The target was SdaR, the sugar diacid utilization regulator of Enterobacterales.

Target sequence: MIEVGSKVQPQRQIYYFREMAMLCLFRVLEDSYMVNFFINNVRQLLEHDSGEVLLDTLSSFIANNAEPGKTSLLLGIHRNTLTYRLQQIKKHIQLDPMVFTDLTQLAVSVHCYRRLNPRQSEWIDSLS

Starting nanobody, numbered sequentially rather than by an antibody scheme: EVQLVESGGGVVQPGGSLRLSCAASGFVDRSAIVYWYRQAAGIERELIAAINGGGTTNYVDSVKGRFTISRDNSENTMYLQMNSLRAEDTGLYYCARRLKYYYTLDFRPVLIWGQGTLVTVSS

The two are predicted to dock like this:
Amino acid sequence: MIEVGSKVQPQRQIYYFREMAMLCLFRVLEDSYMVNFFINNVRQLLEHDSGEVLLDTLSSFIANNAEPGKTSLLLGIHRNTLTYRLQQIKKHIQLDPMVFTDLTQLAVSVHCYRRLNPRQSEWIDSLS
Amino acid sequence: EVQLVESGGGVVQPGGSLRLSCAASGFVDRSAIVYWYRQAAGIERELIAAINGGGTTNYVDSVKGRFTISRDNSENTMYLQMNSLRAEDTGLYYCARRLKYYYTLDFRPVLIWGQGTLVTVSS
């Protein structure tokens, strides 16, 4: 953390540090045994035959602040389908997306997985 | 590369109907979810309708029963039929297509956007 942002303008340091806080956390996690716990949640989910669909559902749920109406609309599915998929996620990885602390762990898990499997991020970077 | 062009916007009286079109140029993944969004002045852009690759539709409550999203399988075109229009439906309407399996860093799906078409509902 001390090395991060030390070469940036003072006001840019403050703004940049706020954005970098999660990146600094993830960098520490990437270098530790702990990252495996988070990544394994996603890998376990992906072992399911519908794992990619469930990961997409989870990502959309996180992005819509865990609001089922907005999530089901974004996914183009009925609310009952969303409820079923969230239950499948809970069943396979024993973390309930409807429980805030579990969803927090899942959000970290998805972020860590995507940083270490950059196919999705690579698309965004290649556009820049 | 896919480009989206909306058309069909205009001025209509309350209770009237409009049909918006969204034509896609270039290669299109027919399995991708496609959307209609709207933006009233001073308000954030709102997702109002979606149709997935299998043809299942979903709508926000404020338009359900009045608006119908559809797609033409033989053309790269989707539609929004808007009936029983109200003053609060006034706004800029955008179509969007989802890039499957691509996300922003904040977990949002990556979308391709049209330029928008203006709908004004006034007496």

All structures and binding changes were computed predictions, and none was checked by measurement.

## Mutant 1

Checked Lys100→Arg/Asp106→Gly in silico; it looked like a downgrade. Both swaps sat in the binder's CDR3, one keeping a positive charge and the other trading an acid for a flexible glycine. Neither this mutant nor the starting nanobody could be placed reliably on the target, so contacts offered no explanation. The start remained the working design.

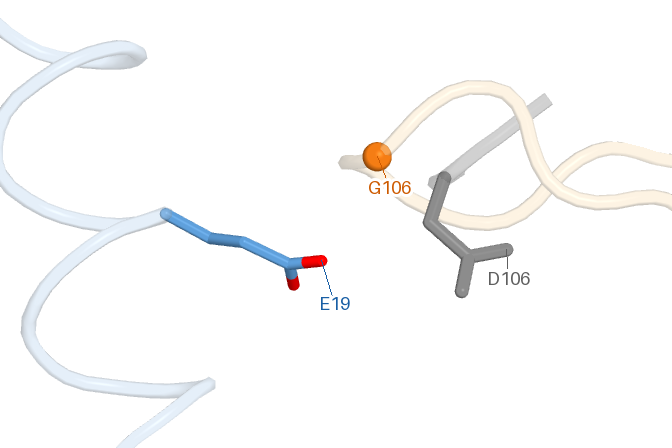
Binder swap Asp106→Gly with target Glu19, showing the old side chain in gray, the new residue in orange and the target in blue. Here and below, any dashes link polar atoms that lie close in one sampled model; a bond that most other predictions lack is treated as absent in the text.

## Mutant 2

The Asn58→Thr/Val110→Pro change seemed to hurt predicted binding. It put a branched side chain in CDR2 and a backbone-restricting proline late in CDR3. The binding mode was still uncertain, so neither swap could be tied to a contact, and both were dropped.

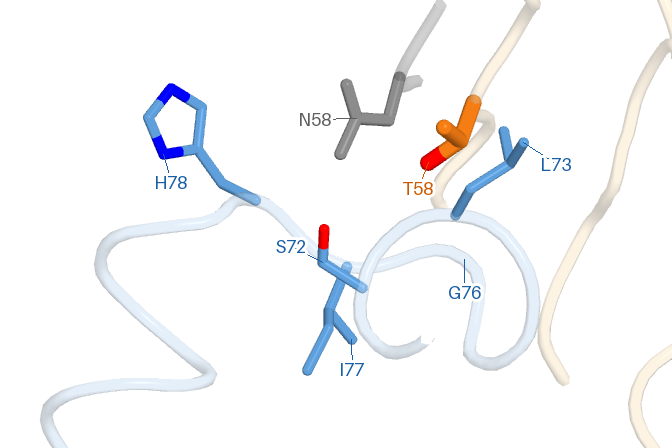
Binder swap Asn58→Thr with target Ser72, Leu73, Gly76, Ile77 and His78.

## Mutant 3

With Tyr102→Phe/Tyr103→Trp in place, the nanobody was predicted to bind more loosely than the working design. These CDR3 neighbours stayed aromatic, but the first lost its hydroxyl and the second grew bulkier. Without a trustworthy model of either complex, the cause remained open. The pair was discarded.

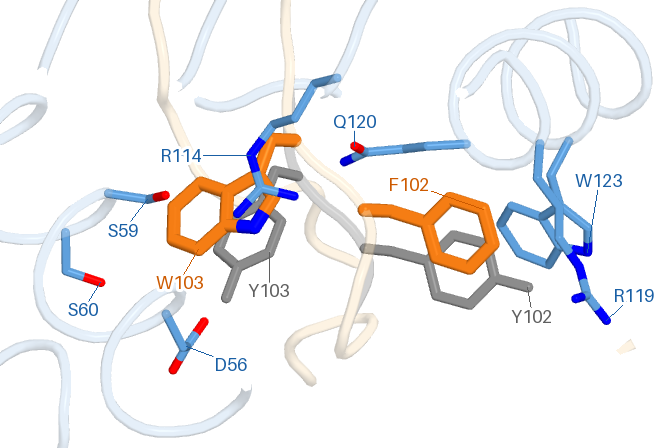
Binder swaps Tyr102→Phe/Tyr103→Trp with target residues including Asp56, Arg114 and Trp123.

## Mutant 4

Next under evaluation was Asn52→Gly/Pro109→Tyr, and the result was a looser predicted binder. Adding a glycine to CDR2 and removing a proline from CDR3 might have made the loops floppier, though there were no dependable contacts to check this against. The starting sequence was kept.

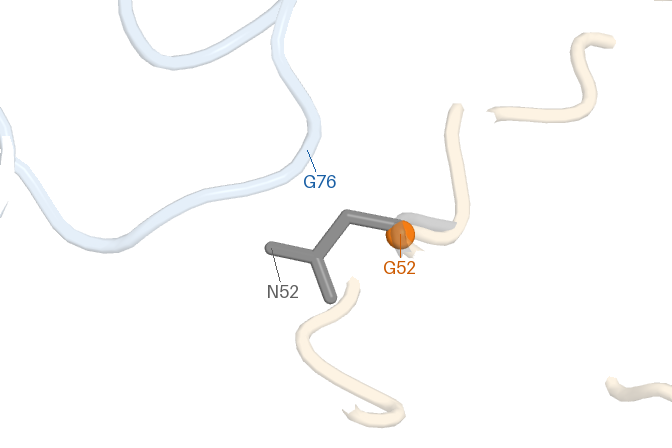
Binder swap Asn52→Gly with target Gly76, the old binder overlaid on the new pose.

## Mutant 5

Status of Lys100→Arg/Tyr103→Asp/Asp106→Gly: predicted affinity improved over the working design. The nanobody now took up a credible position, with its Gly106 backbone hydrogen-bonded to target Arg114. Binder Asp103 had no lasting partner, and binder Arg100 lay near the like charge of target Arg119.

This mutant differed from mutant 1 only by Tyr103→Asp, so that swap turned a loss into a gain in this background. Its effect was presumably indirect, perhaps through the shape or net charge of CDR3. All three swaps entered the working design.

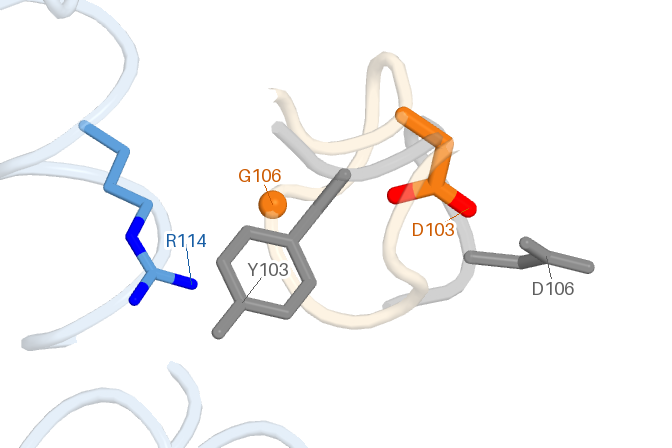
Binder swaps Tyr103→Asp/Asp106→Gly with target Arg114, the old binder overlaid on the new pose.

## Mutant 6

Checked Val34→Leu/Arg108→Met in silico; it looked like an upgrade. Binder position 34, in CDR1, stayed out of the interface. In CDR3, Arg108 had only grazed target Ala63, whereas Met108 settled against it, and neighbouring binder Phe107 gained contact with target His111. A flexible nonpolar chain plausibly suited the alanine's methyl group better than a charged one, although an internal contribution from Leu34 could not be excluded. Both swaps were carried forward.

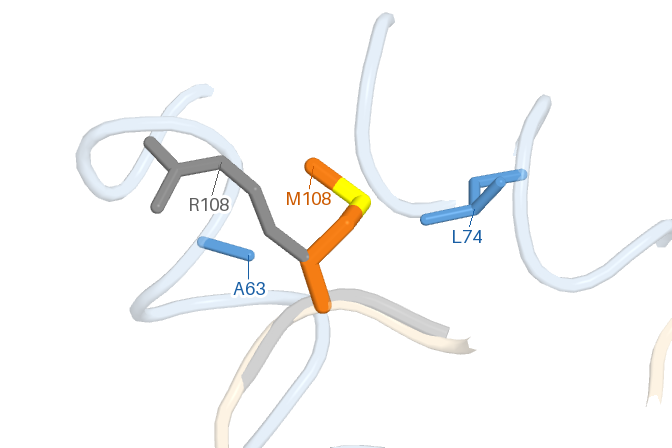
Binder swap Arg108→Met with target Ala63 and Leu74.

## Mutant 7

The Val28→Trp/Tyr102→Arg change seemed to hurt predicted binding badly, and the nanobody no longer had a well-defined placement. Binder Val28, in CDR1, had made no steady contact. Binder Tyr102, however, had hydrogen-bonded to target Asp56 and Arg114 while lying against that arginine. Replacing its ring with a positive charge beside another positive charge was the likelier cause, though the swaps were not separated. Neither was kept.

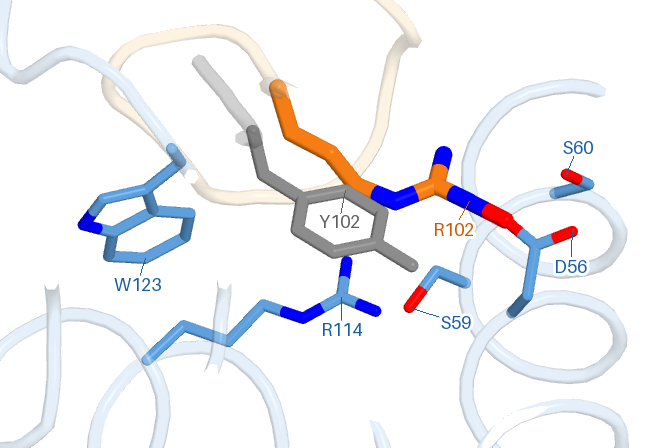
Binder swap Tyr102→Arg with target Asp56, Ser59, Ser60, Arg114 and Trp123.

## Mutant 8

Once Arg30→Ser/Gly55→Arg/Gly106→Asp was introduced, the nanobody was expected to bind more loosely. Binder positions 30 (CDR1) and 55 (CDR2) had no stable contacts before or after. Restoring Asp106 gave up the backbone hydrogen bond to target Arg114 for a faint touch on target Ala63.

The binder also shifted: its Tyr102 lost the bond to target Arg114, its Thr104 left target Leu23, and its Leu105 backbone released target His111. New contact between Tyr102 and target Ser59 apparently did not compensate. Glycine may have allowed a close-fitting turn that aspartate could not make. The working design stood.

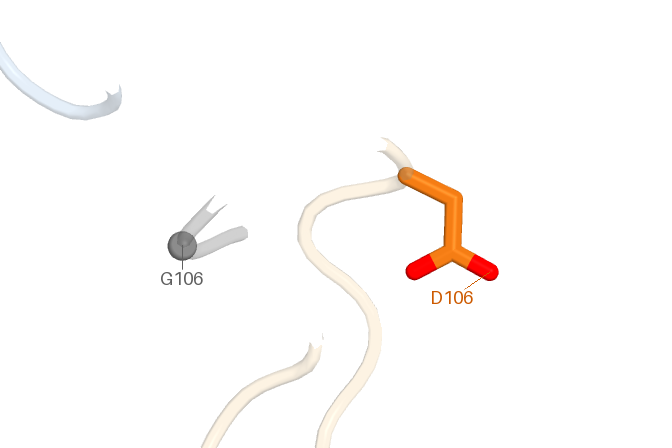
Binder swap Gly106→Asp, the old binder overlaid on the new pose, with no target residue near enough to draw.

## Mutant 9

Evaluation turned to Asp29→Ser/Tyr101→Asn, which gave a weaker predicted binder than the working design. Binder Tyr101 had only brushed target Ser121, while Asn101 bonded to that residue's backbone and rested against target Ile124. Binder Ser29, in CDR1, just reached target Asp125, and binder Phe107 picked up target Ser59.

However, binder Tyr102 lost its hydrogen bonds to target Asp56 and Arg114, and binder Leu105 came away from target Phe26. The new contacts near the target's C-terminus were probably worth less than those surrendered on its helices. The mutant was set aside.

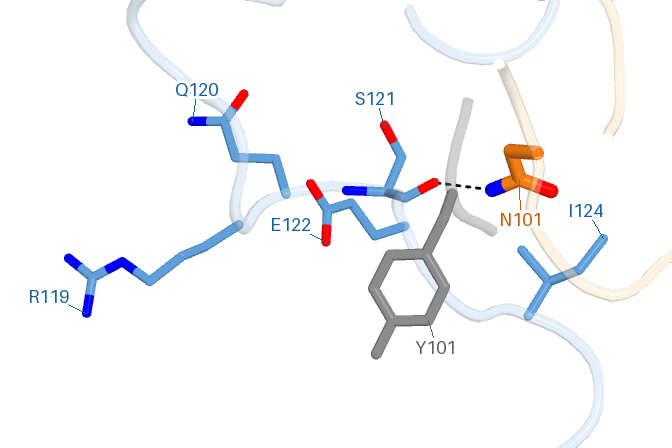
Binder swap Tyr101→Asn with target Arg119, Gln120, Ser121, Glu122 and Ile124.

## Mutant 10

Status of Arg30→Asn/Leu105→His: computed affinity diminished versus the working design. Binder position 30 again stayed clear of the target. Leu105, in CDR3, had nestled against target Leu23 and Phe26. Histidine kept the Leu23 contact and the backbone bond to target His111, and it met and hydrogen-bonded to target Glu19, but it lost Phe26. Binder Ala50 also gained contact with target Leu73. The net loss suggested that nonpolar coverage of this patch mattered more than an added polar bond. Neither swap was retained.

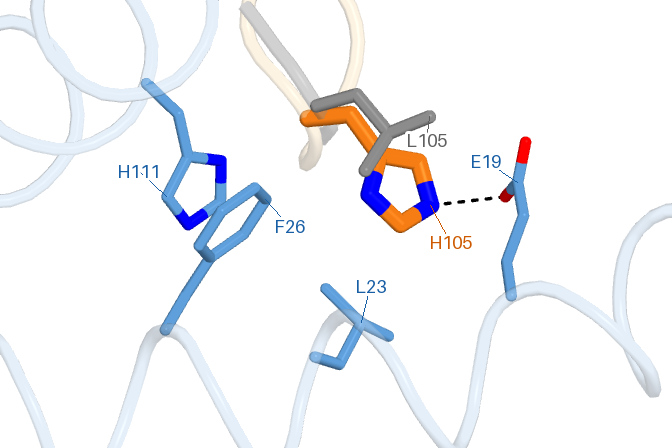
Binder swap Leu105→His with target Glu19, Leu23, Phe26 and His111.

## Mutant 11

Checked Asp29→Glu/Tyr35→Met in silico; it looked like a major downgrade, with no reliable docking left. Of these CDR1 residues, Asp29 had been free of steady contacts, whereas Tyr35 had leaned on target Leu74 and hydrogen-bonded to its backbone. Methionine offered nonpolar bulk but neither the ring nor the hydroxyl, which made it the more probable culprit. Both swaps were dropped.

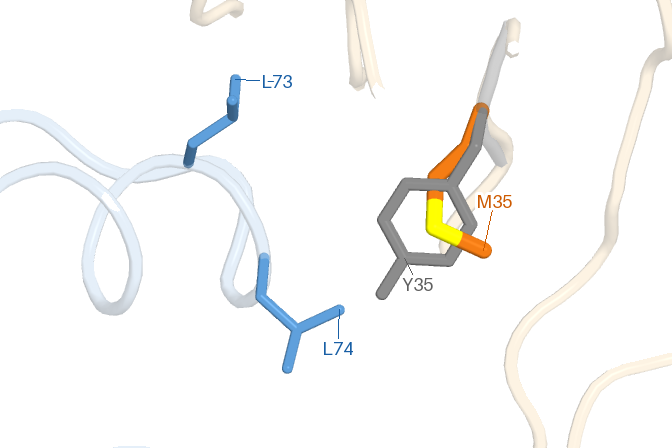
Binder swap Tyr35→Met with target Leu73 and Leu74, the mutant overlaid on the earlier design's pose.

## Mutant 12

The Tyr59→His/Arg100→Ser/Phe107→Pro change seemed to do severe harm to modelled binding, and the complex became ill-defined. In the working design, binder Tyr59 (CDR2) only skimmed target Leu73, and binder Arg100 lay against target Trp123. Binder Phe107 sat among target Ile62, Ala63, Ala107, Val110 and His111, a largely nonpolar pocket formed by helices. Proline would probably have left that pocket underfilled and constrained the loop, although the other swaps might have shared the blame. The working design was unchanged.

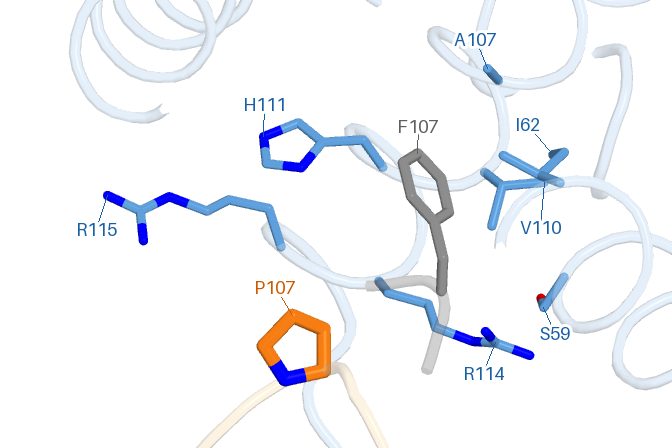
Binder swap Phe107→Pro with target residues including Ile62, Ala107, Val110 and His111, the mutant overlaid on the earlier design's pose.

## Mutant 13

With Val28→Thr/Leu99→Pro/Tyr102→Arg installed, the nanobody was predicted to bind far more loosely and could not be placed with confidence. Binder Val28 had no contact to lose, but Leu99, in CDR3, had rested on target Trp123. Arginine again replaced the tyrosine that linked target Asp56 and Arg114. The parallel with mutant 7 pointed to position 102, with the proline possibly adding backbone strain. Nothing was carried forward.

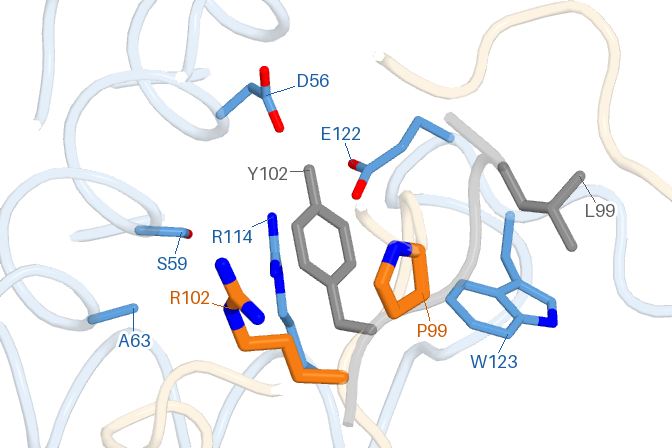
Binder swaps Leu99→Pro/Tyr102→Arg with target residues including Asp56, Arg114, Glu122 and Trp123.

## Mutant 14

Arg97→Val/Tyr102→Glu was evaluated, and the result was a much looser predicted binder with no settled binding mode. Glutamate might have paired with target Arg114, but it lacked the ring and risked repulsion from target Asp56. Mutants with either charge at binder position 102 had now fared poorly, suggesting that this mixed-charge site preferred a neutral, hydrogen-bonding aromatic. Binder Arg97 had made no steady target contact, though it may have supported the base of CDR3. The pair was rejected.

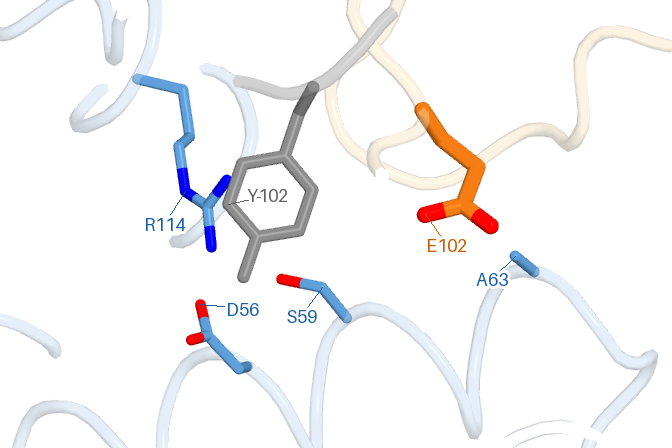
Binder swap Tyr102→Glu with target Asp56, Ser59, Ala63 and Arg114.

## Mutant 15

Status of Arg100→Lys/Met108→Arg: predicted affinity fell below that of the working design. Both swaps restored starting residues. Binder Lys100 kept contact with target Trp123 and added a salt bridge to target Glu122, while binder Arg108 still met target Ala63. The nanobody moved, bringing its Arg98 against target Ile124 and pairing its Leu99 and Tyr101 backbones with those of target Ile124 and Glu122.

In exchange, binder Tyr102 lost its bonds to target Asp56 and Arg114, and binder Phe107 lost target His111. As in mutant 9, a better hold on the target's tail apparently did not repay losses on the helices. The reversions were not kept.

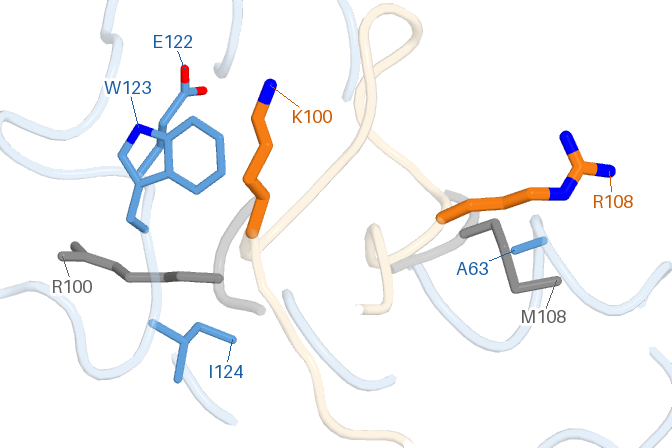
Binder swaps Arg100→Lys/Met108→Arg with target Ala63, Glu122, Trp123 and Ile124, the old binder overlaid on the new pose.

## Mutant 16

Checked Gly54→Asp/Tyr101→Gly in silico; it looked like a large upgrade. Neither Asp54 in CDR2 nor Gly101 in CDR3 engaged the target steadily, and the old tyrosine's light touch on target Ser121 disappeared. Instead, the nanobody repositioned and CDR2 gained contacts: its Ala50 met target Leu73, its Asn52 hydrogen-bonded to the backbone of target Leu75, and its Thr56 lay against target His78.

Shedding a bulky, little-used ring may have let the binder settle, or Asp54 may have shaped CDR2, but their effects were not separated. Both joined the working design.

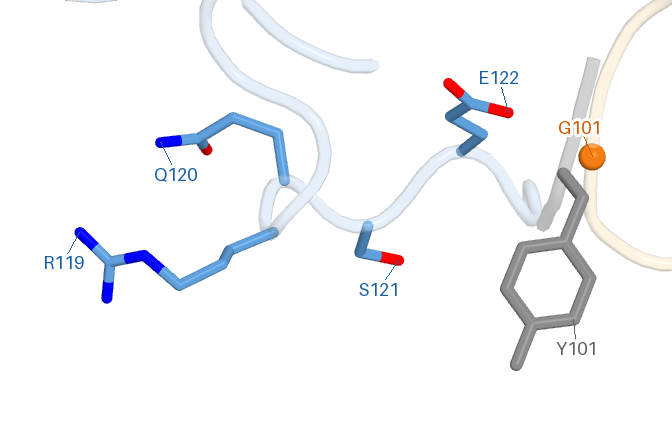
Binder swap Tyr101→Gly with target Arg119, Gln120, Ser121 and Glu122.

## Mutant 17

The Asp54→Val/Thr104→Tyr/Leu111→Trp change seemed to weaken predicted binding sharply. Binder position 54 remained uninvolved. In CDR3, Thr104 had touched target Leu23, while Tyr104 also reached target Val4 and Glu19, hydrogen-bonding to Glu19 and, through its backbone, to target His111. Binder Trp111 made a new contact with target Leu74.

The pose changed, however, separating binder framework Leu47 from target Leu74 and binder Leu105 from target Leu23, and breaking the bond from binder Asn52 to target Leu75. The larger rings may have made their contacts by displacing a better overall fit. The swaps were discarded.

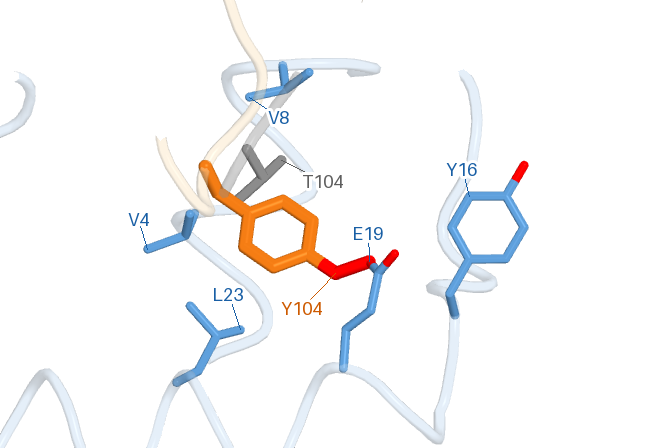
Binder swap Thr104→Tyr with target Val4, Val8, Tyr16, Glu19 and Leu23.

## Final design

Mutant 16 was the best overall, carrying Val34→Leu/Gly54→Asp/Lys100→Arg/Tyr101→Gly/Tyr103→Asp/Asp106→Gly/Arg108→Met. It was predicted to bind far better than the start, with moderate confidence in the modelled interface.

Final sequence: EVQLVESGGGVVQPGGSLRLSCAASGFVDRSAILYWYRQAAGIERELIAAINGDGTTNYVDSVKGRFTISRDNSENTMYLQMNSLRAEDTGLYYCARRLRGYDTLGFMPVLIWGQGTLVTVSS

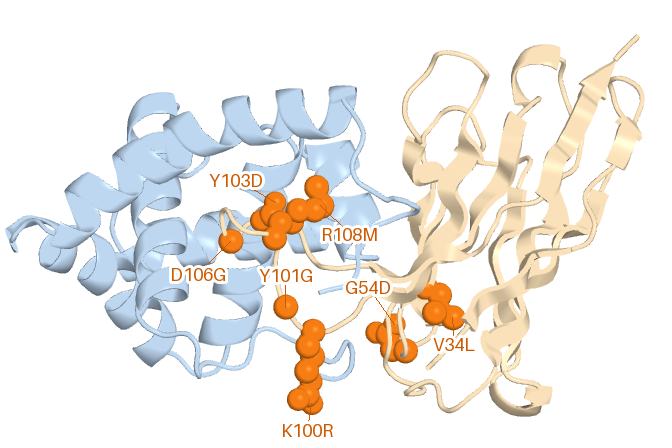
The whole final complex, with the target in pale blue, the binder in pale orange and side chains that differ from the start as orange spheres.

## What the predictions favored

The predictions favored a CDR3 fitted closely to the target's helices, although each residue preference was inferred from combined swaps. Binder position 102 suited a tyrosine bridging target Asp56 and Arg114, and 105 a nonpolar side chain against target Leu23 and Phe26. Glycine at 106 offered its backbone to target Arg114, an aromatic at 107 filled the pocket around target Ile62 and Val110, and an uncharged methionine at 108 covered target Ala63.

They also favored a second grip on the target stretch from Ser72 to His78. There, binder Ile33, Leu47, Ala50 and Pro109 supplied nonpolar surface for the target's leucines, while binder Tyr35, Asn52 and Asn58 hydrogen-bonded to the target backbone.

The better designs did without aromatic rings at binder positions 101 and 103. The predictions argued against a charge at 102, proline at 99 or 107, loss of the tyrosine at 35, and added bulk at 104 and 111 together. New contacts, particularly with the target's tail, were not favored when they came at the cost of the central ones.